The target is a nucleotidyltransferase family protein from Azonexaceae.

Target sequence: MKAPSERVAYGLPLSDLKRILAVLAQEPAIRRVILFGSRAKWNFRNGSDIDLCLEAPALDPGKVSRLASDLDDLLLPWKIDLILRHEIQHPGLVDHIQRVGIPLVIGMAAAQ

Starting minibinder sequence: DEEIRAAIAQIQREFDTVPFEDLLPRLNRLEAEGGRISEAARSHVRMFKKLMLDLHEEQQRERASQ

Folding the sequences together gives this model.
Amino acid sequence: MKAPSERVAYGLPLSDLKRILAVLAQEPAIRRVILFGSRAKWNFRNGSDIDLCLEAPALDPGKVSRLASDLDDLLLPWKIDLILRHEIQHPGLVDHIQRVGIPLVIGMAAAQ
Amino acid sequence: DEEIRAAIAQIQREFDTVPFEDLLPRLNRLEAEGGRISEAARSHVRMFKKLMLDLHEEQQRERASQ
Repeated sequence: MKAPSERVAYGLPLSDLKRILAVLAQEPAIRRVILFGSRAKWNFRNGSDIDLCLEAPALDPGKVSRLASDLDDLLLPWKIDLILRHEIQHPGLVDHIQRVGIPLVIGMAAAQ
Repeated sequence: DEEIRAAIAQIQREFDTVPFEDLLPRLNRLEAEGGRISEAARSHVRMFKKLMLDLHEEQQRERASQ
């Protein structure tokens, strides 16, 4: 990969972000991945976690643990934390993540 | 881990009526308890703690600017 200028998104090397999204794209129950937390608000530090909200109404918590393990196997230097969108029930919290969250492109249309 | 998720759901219902200084110690205890069960349980609590803190701080900024 030749990238003379910086290739960074949300404080992450773009190549690492793509590896994360590729793992998530393998799970067809995930409809959207939303970045939130300090990286979405641009107040992160170098070691800040990667906080991801998964729009995946058919995904059970056991499969979330499997996804977390698959992401850990990437051996990235950041902790990747996952939350299911449907477990956020308080209207203010829902509004907050919709306002500050950043949708990340995954293979939702990869069925082609 | 079902008990942890139910406790988080309950704290969500109390967010507008219980002062956050009373919710935060409960969240901290749940995070520690979750860590003794699994990393998934700890992560669930930590994510909600982060999300609730963000909203709480936003609400405090609004009050301070009035």

All structures and substitution effects described here come from computation, and none has been measured in an experiment.

## Round 1: positions 9 and 47

Substituting Ala9→Arg and Met47→Phe in the binder is predicted to be beneficial. In helix 1, Ala9 only grazes target Gln89, whereas arginine rests against it and forms a salt bridge with target Glu87. In helix 3, Phe47 keeps methionine's contacts with target Phe36, Asp51, Asp81 and Ile83, gives up Leu82, and reaches Leu52, Cys53 and Ile97. The ring probably fills this partly hydrophobic pocket better, though either substitution could explain the gain. Both enter the working design.

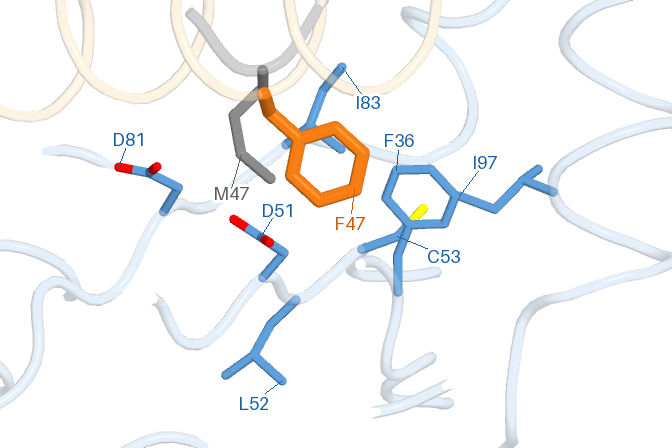
Met47→Phe among target Phe36, Leu52, Cys53, Ile83 and Ile97, with the old side chain gray, the new one orange and target residues blue. Here and below, any dashes link polar atoms that lie close in one sampled model; a bond that most other predictions lack is treated as absent in the text.

## Round 2: positions 43 and 47

Ser43→Thr with Phe47→Met is predicted to be deleterious. Threonine stays against target Asp81 but lacks serine's hydrogen bond to the backbone of target Leu82. Methionine withdraws from target Leu52, Cys53 and Ile97, and binder Arg9 loses its salt bridge. Any of these losses could contribute, and the working design stays as it is.

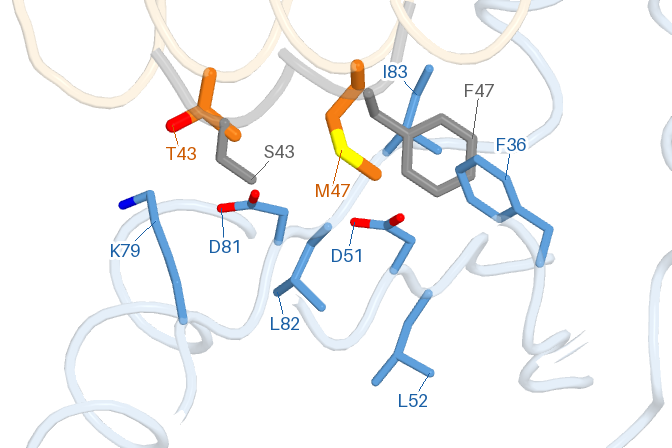
Phe47→Met and Ser43→Thr near target Phe36, Asp81, Leu82 and Ile83.

## Round 3: positions 48 and 54

The helix 3 pair Phe48→Ser and Asp54→Ser is predicted to be beneficial. Phe48 lies against target Ile83, Glu87 and Ile88, while serine just brushes Ile83. Ser54 trades aspartate's salt bridge with target Lys41 for a hydrogen bond, remaining beside target Phe36 and hydrogen-bonded to target His96. The contacts do not explain the gain, although a neutral serine may be cheaper to shield from water than a carboxylate. Both serines join the working design.

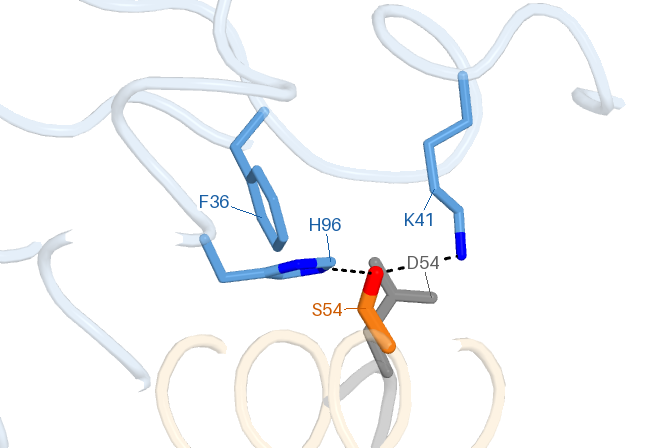
Asp54→Ser beside target Phe36, Lys41 and His96.

## Round 4: positions 40 and 43

For Ala40→Lys with Ser43→Arg, the prediction is strongly deleterious. Lys40 turns alanine's simple contact with target Ser65 into a hydrogen bond. Arg43 forms a salt bridge with target Asp72 and bonds to the target backbone at Ile80 instead of Leu82. However, binder Arg9 loses its salt bridge, and binder Arg5 loses packing against target Pro61 and Glu87. The long side chains may gain their partners by displacing helix 1. Neither is kept.

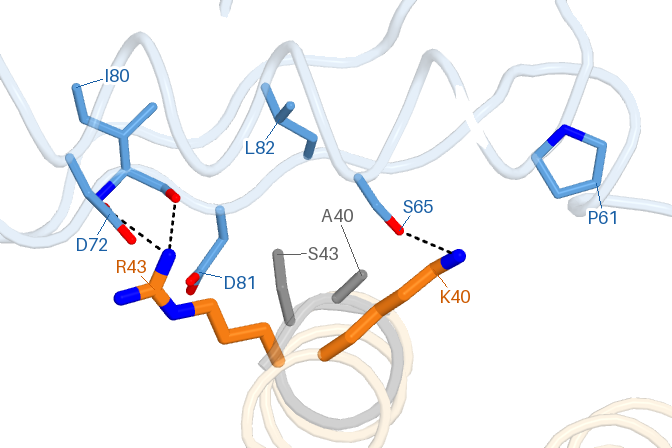
Ser43→Arg and Ala40→Lys with target Ser65, Asp72, Ile80 and Leu82.

## Round 5: positions 44 and 47

Combining His44→Tyr with Phe47→Met is predicted to be highly deleterious. Tyrosine touches target Ile83 and Glu87 just as histidine does, so its extra bulk finds no new partner. Methionine again falls short of target Leu52, Cys53 and Ile97. The binder also loses the Arg9 salt bridge and the Ser43 hydrogen bond, as in round 2, which hints that Phe47 helps seat the wider interface. The working design is unchanged.

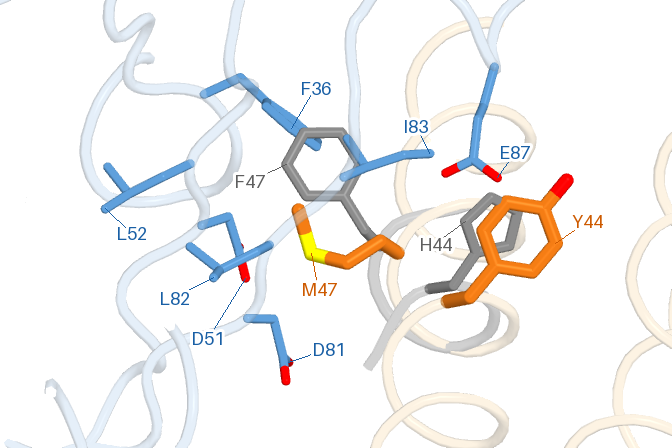
Phe47→Met and His44→Tyr near target Phe36, Leu52, Ile83 and Glu87.

## Round 6: positions 5 and 12

In helix 1, Arg5→Gln and Gln12→Met together are predicted to be markedly deleterious. Arg5 contacts target Pro61 and pairs with Glu87, but the shorter, neutral glutamine hardly reaches Glu87. Gln12 hydrogen-bonds to the target backbone at Glu87, Gln89 and His90, whereas methionine offers only nonpolar contact with Ile88 and Leu93. With the binder's Arg9 salt bridge also gone, helix 1 seems to lose much of its polar anchoring. The pair is dropped.

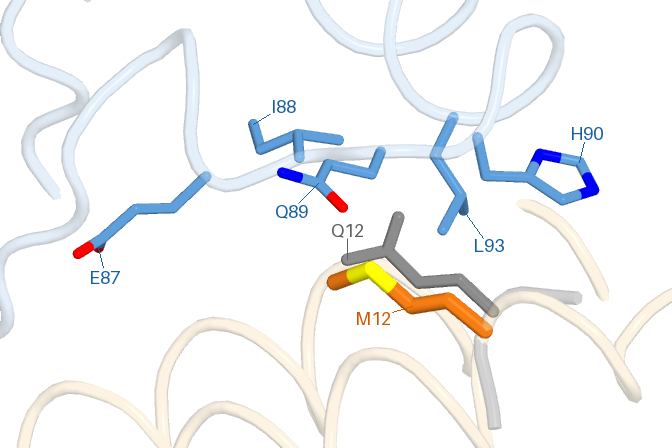
Gln12→Met beside target Glu87, Ile88, Gln89, His90 and Leu93.

## Round 7: positions 12 and 58

Gln12→Leu with Glu58→Ala is predicted to be severely deleterious. The variant cannot be placed reliably on the target, so its contacts are unknown. Chemically, leucine cannot reproduce the side-chain hydrogen bonds of Gln12, and alanine cannot replace the salt bridge between Glu58 and target Arg99. Removing polar links from both helices is a plausible cause, and the working design retains both original residues.

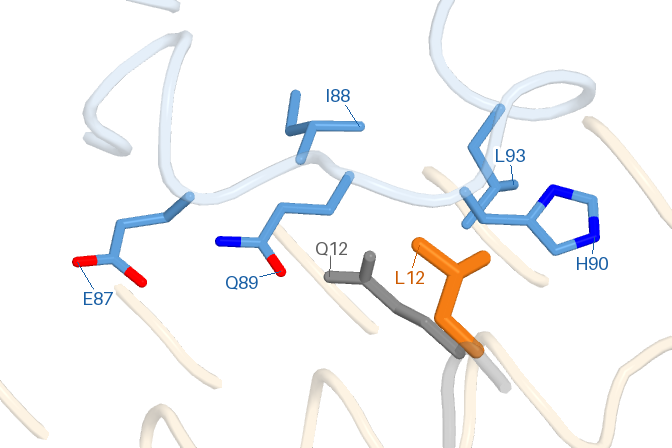
Gln12→Leu, laid onto the working design's pose, near target Glu87, Gln89, His90 and Leu93.

## Round 8: positions 47 and 54

The substitutions Phe47→Ala and Ser54→Tyr are predicted to be strongly deleterious as a pair. Alanine reaches only target Asp81 and Ile83, presumably leaving much of the pocket empty. Tyr54 contacts target Gly37 and His96 and bonds to the backbone of Ser38, but forfeits serine's hydrogen bonds to Lys41 and His96. Binder Leu55 also parts from target His96. Neither substitution is carried forward.

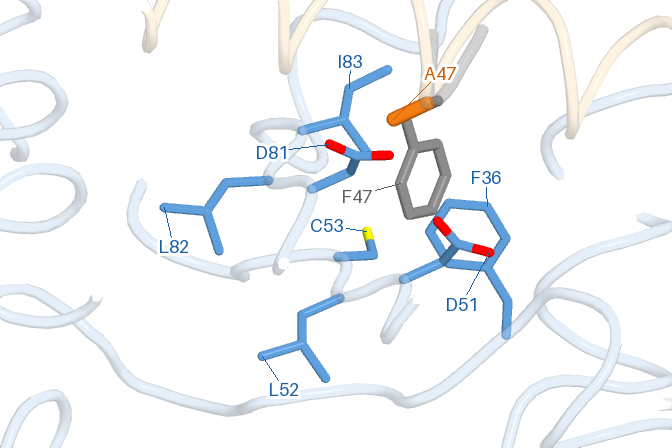
Phe47→Ala amid target Phe36, Leu52, Cys53, Asp81 and Ile83.

## Round 9: positions 9 and 15

With Arg9→Lys and Phe15→Arg, the predicted effect is very deleterious. Lys9 preserves the salt bridge to target Glu87 and the contact with Gln89, and Arg15 lies against target His90 as phenylalanine does. The contacts therefore leave the result unexplained. Perhaps an aromatic ring suits the histidine better than a flexible, charged chain. The working design keeps Arg9 and Phe15.

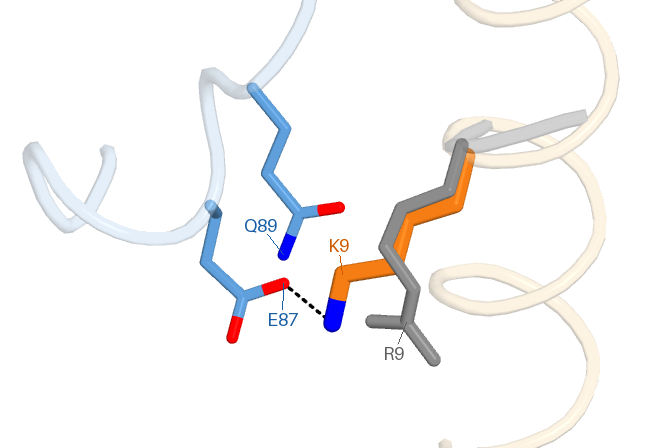
Arg9→Lys next to target Glu87 and Gln89.

## Round 10: positions 40 and 47

Ala40→Ile plus Phe47→Tyr is predicted to be markedly deleterious. Isoleucine adds target Val64 to alanine's contact with Ser65, and tyrosine has the same neighbors as phenylalanine. Binder Ser43 gains a hydrogen bond to target Asp81, while binder Arg5 leaves target Pro61. These modest shifts hardly account for the result, though burying tyrosine's hydroxyl among nonpolar groups could be costly. Both substitutions are set aside.

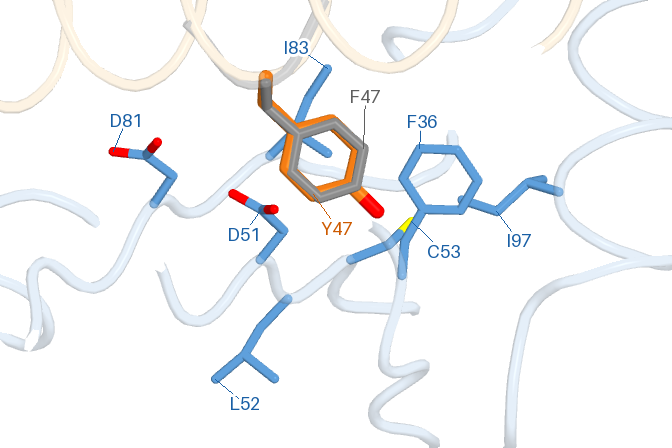
Phe47→Tyr among target Phe36, Leu52, Cys53, Ile83 and Ile97.

## Round 11: positions 47 and 55

Pairing Phe47→Tyr with Leu55→Phe is predicted to be highly deleterious. This time tyrosine adds a hydrogen bond to the backbone of target Cys53, so an unpaired hydroxyl cannot explain both tyrosine variants. Phe55 meets target Gly92, Leu93 and His96, as leucine does. Despite some added contacts elsewhere, binder Arg5 loses its salt bridge with target Glu87, suggesting that the larger side chains shift the binder. The working design stands.

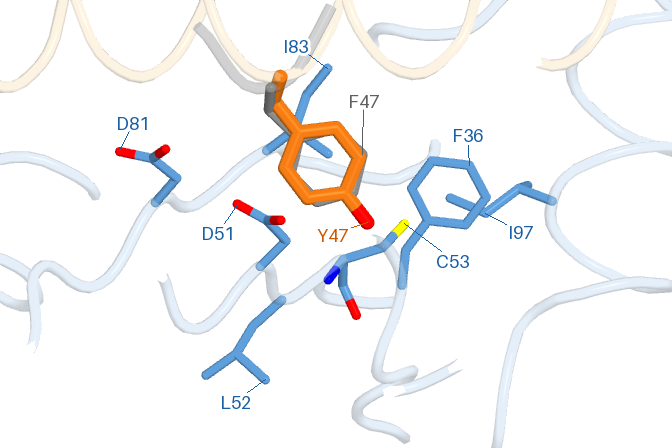
Phe47→Tyr with target Phe36, Asp51, Cys53, Ile83 and Ile97.

## Round 12: positions 54 and 60

Ser54→Leu together with Gln60→Glu is predicted to be strongly deleterious. Leucine sits against target Phe36, Lys41 and His96 but cannot make serine's hydrogen bonds to the lysine and histidine. Neither residue at binder position 60 contacts the target consistently. The lost hydrogen bonds are the more visible explanation, although an effect of the added charge cannot be excluded. The pair is discarded.

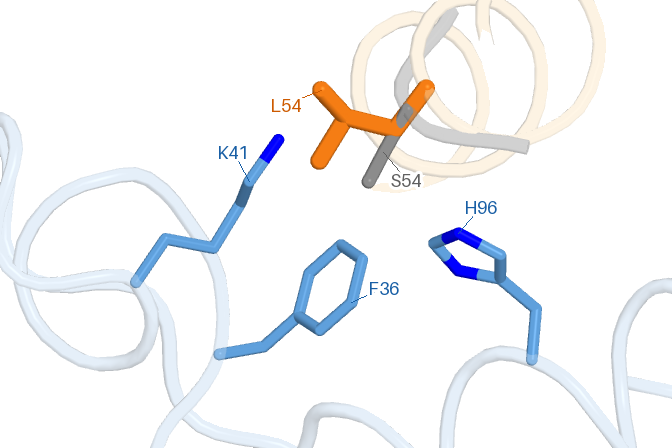
Ser54→Leu beside target Phe36, Lys41 and His96.

## Round 13: positions 47 and 55

The prediction for Phe47→Ile with Leu55→Gly is severely deleterious. Like methionine, isoleucine touches target Leu82 but misses Leu52, Cys53 and Ile97. Gly55 makes a backbone hydrogen bond to target His96, yet has no side chain to cover Gly92 and Leu93, and glycine tends to destabilize helices. The binder's Arg9 salt bridge disappears too. Poorer hydrophobic packing probably contributes, and the working design keeps Phe47 and Leu55.

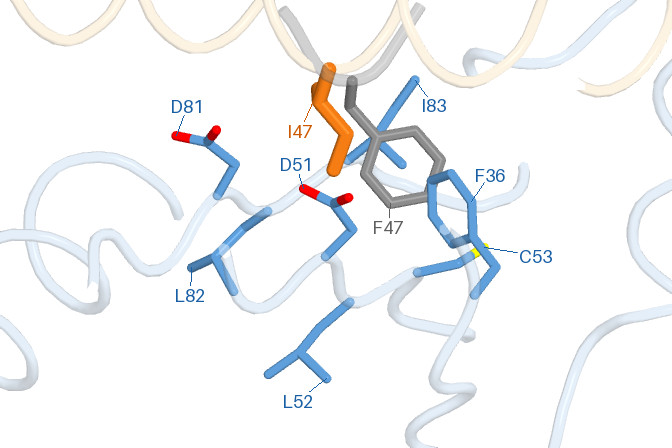
Phe47→Ile near target Phe36, Leu52, Cys53, Leu82 and Ile83.

## Round 14: positions 9 and 12

Introducing Arg9→Thr and Gln12→Lys is predicted to be very deleterious. Short, uncharged threonine gives up arginine's salt bridge and finds no lasting partner. Lysine touches target His90 without making glutamine's hydrogen bonds to the target backbone. Binder Arg5 and Asp16 also lose packing contacts, consistent with a loosening along helix 1 and the loop after it. Neither change is adopted.

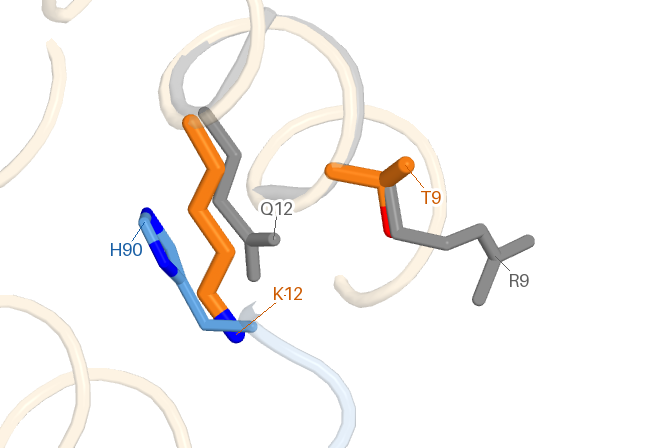
Gln12→Lys and Arg9→Thr near target His90, with the old binder laid onto the new pose.

## Round 15: positions 50 and 54

Lys50→Leu with Ser54→Tyr is predicted to be highly deleterious. Lys50 forms salt bridges with target Asp49, Asp51 and Asp81, whereas leucine merely rests against Gly37 and Asp51, leaving the acidic cluster less well compensated. Tyr54 again replaces serine's hydrogen bonds with one to the backbone of target Ser38. Binder Arg61 also comes near the like-charged target Lys41. Poorer charge matching is a likely factor, and the working design is retained.

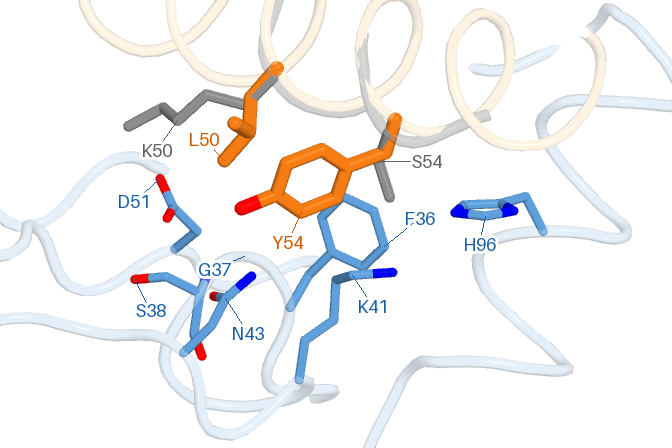
Ser54→Tyr and Lys50→Leu with target Gly37, Ser38, Lys41, Asp51 and His96.

## Round 16: positions 9 and 38

Together, Arg9→Gln and Ser38→Ile are predicted to be strongly deleterious. No dependable arrangement of the complex emerges, so any explanation is tentative. Glutamine lacks the charge that pairs Arg9 with target Glu87. Binder Ser38 lies in a loop without persistent target contact, where a branched, hydrophobic residue might disturb the binder's own fold. Both substitutions are left behind.

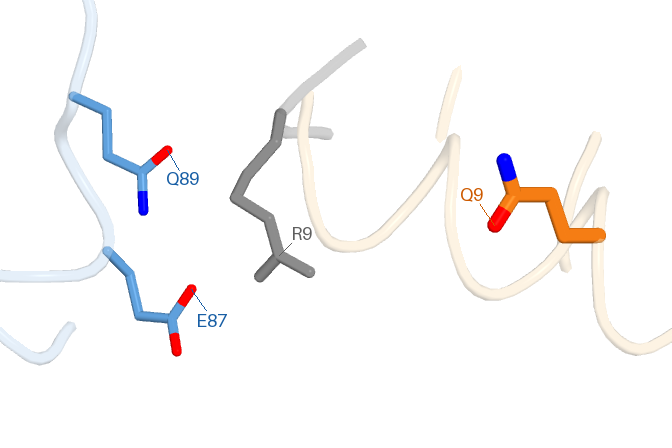
Arg9→Gln, laid onto the working design's pose, beside target Glu87 and Gln89.

## Round 17: positions 12 and 57

The pair Gln12→Ser and Glu57→Gln is predicted to be deleterious. Serine can form hydrogen bonds but appears too short to reach the target backbone as glutamine does, and it only skims target His90 and Leu93. Binder position 57 has marginal contact with target Lys41 both before and after. Position 12 is thus the likelier cause, and the working design remains the same.

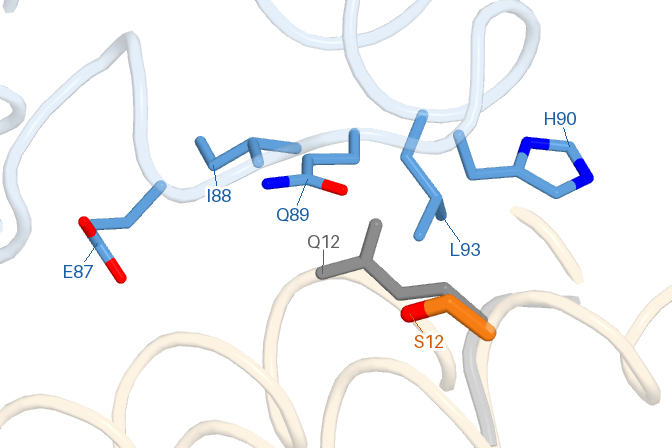
Gln12→Ser near target Glu87, Gln89, His90 and Leu93.

## Round 18: positions 16 and 43

Asp16→Asn with Ser43→Glu is predicted to be markedly deleterious. In the binder loop, Asp16 hydrogen-bonds to target His90, which asparagine scarcely contacts. Glu43 loses serine's bond to the backbone of target Leu82 and puts a negative charge beside target Asp81, where repulsion is likely. Binder Glu39 gains a salt bridge with target Lys79, but binder Arg9 loses its own with Glu87. Neither substitution is kept.

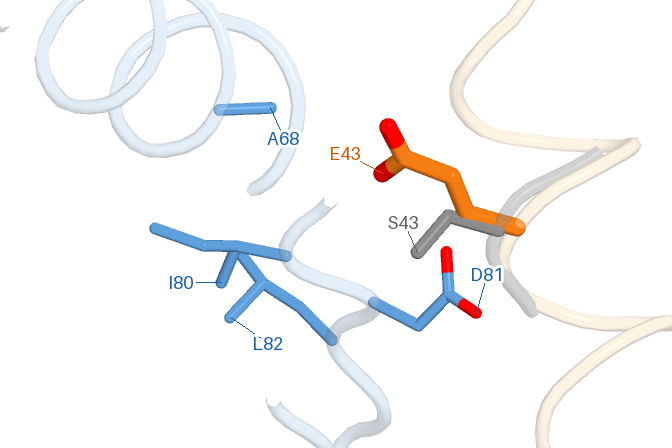
Ser43→Glu near target Ala68, Ile80, Asp81 and Leu82.

## What the predictions favor

The best design overall is the working design from round 3, carrying Ala9→Arg, Met47→Phe, Phe48→Ser and Asp54→Ser. It is predicted to be far better than the starting binder, and its interface is modelled with confidence.

Final sequence: DEEIRAAIRQIQREFDTVPFEDLLPRLNRLEAEGGRISEAARSHVRFSKKLMLSLHEEQQRERASQ

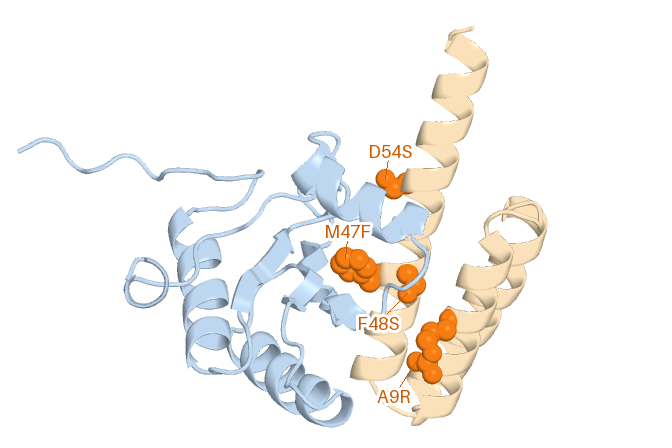
The final complex, with the target pale blue, the binder pale orange and the side chains that differ from the start as orange spheres.

Because substitutions always came in pairs, preferences at single positions are inferences. On binder helix 3, the predictions favor phenylalanine at 47, in the pocket lined by target Phe36, Leu52, Cys53, Ile83 and Ile97. Binder Leu51, Met52 and Leu55 extend the nonpolar surface over target Leu93. Positive side chains at binder positions 46 and 50 match target Asp49 and Asp81, with Lys50 also reaching Asp51, while binder Glu58 matches target Arg99. Small residues suit binder positions 40, 43 and 54, with serines at 43 and 54 supplying hydrogen bonds, and position 48 does not appear to need a ring.

On binder helix 1, the predictions favor arginines at 5 and 9 facing target Glu87, and glutamine at 12 to reach the target backbone at Glu87, Gln89 and His90. Binder Phe15 and Asp16 complete the contact with target His90.

They disfavor replacing binder Phe47 or Gln12, enlarging binder positions 40, 43 or 54, removing the charges that pair with the target's acidic residues, and placing a negative charge beside target Asp81.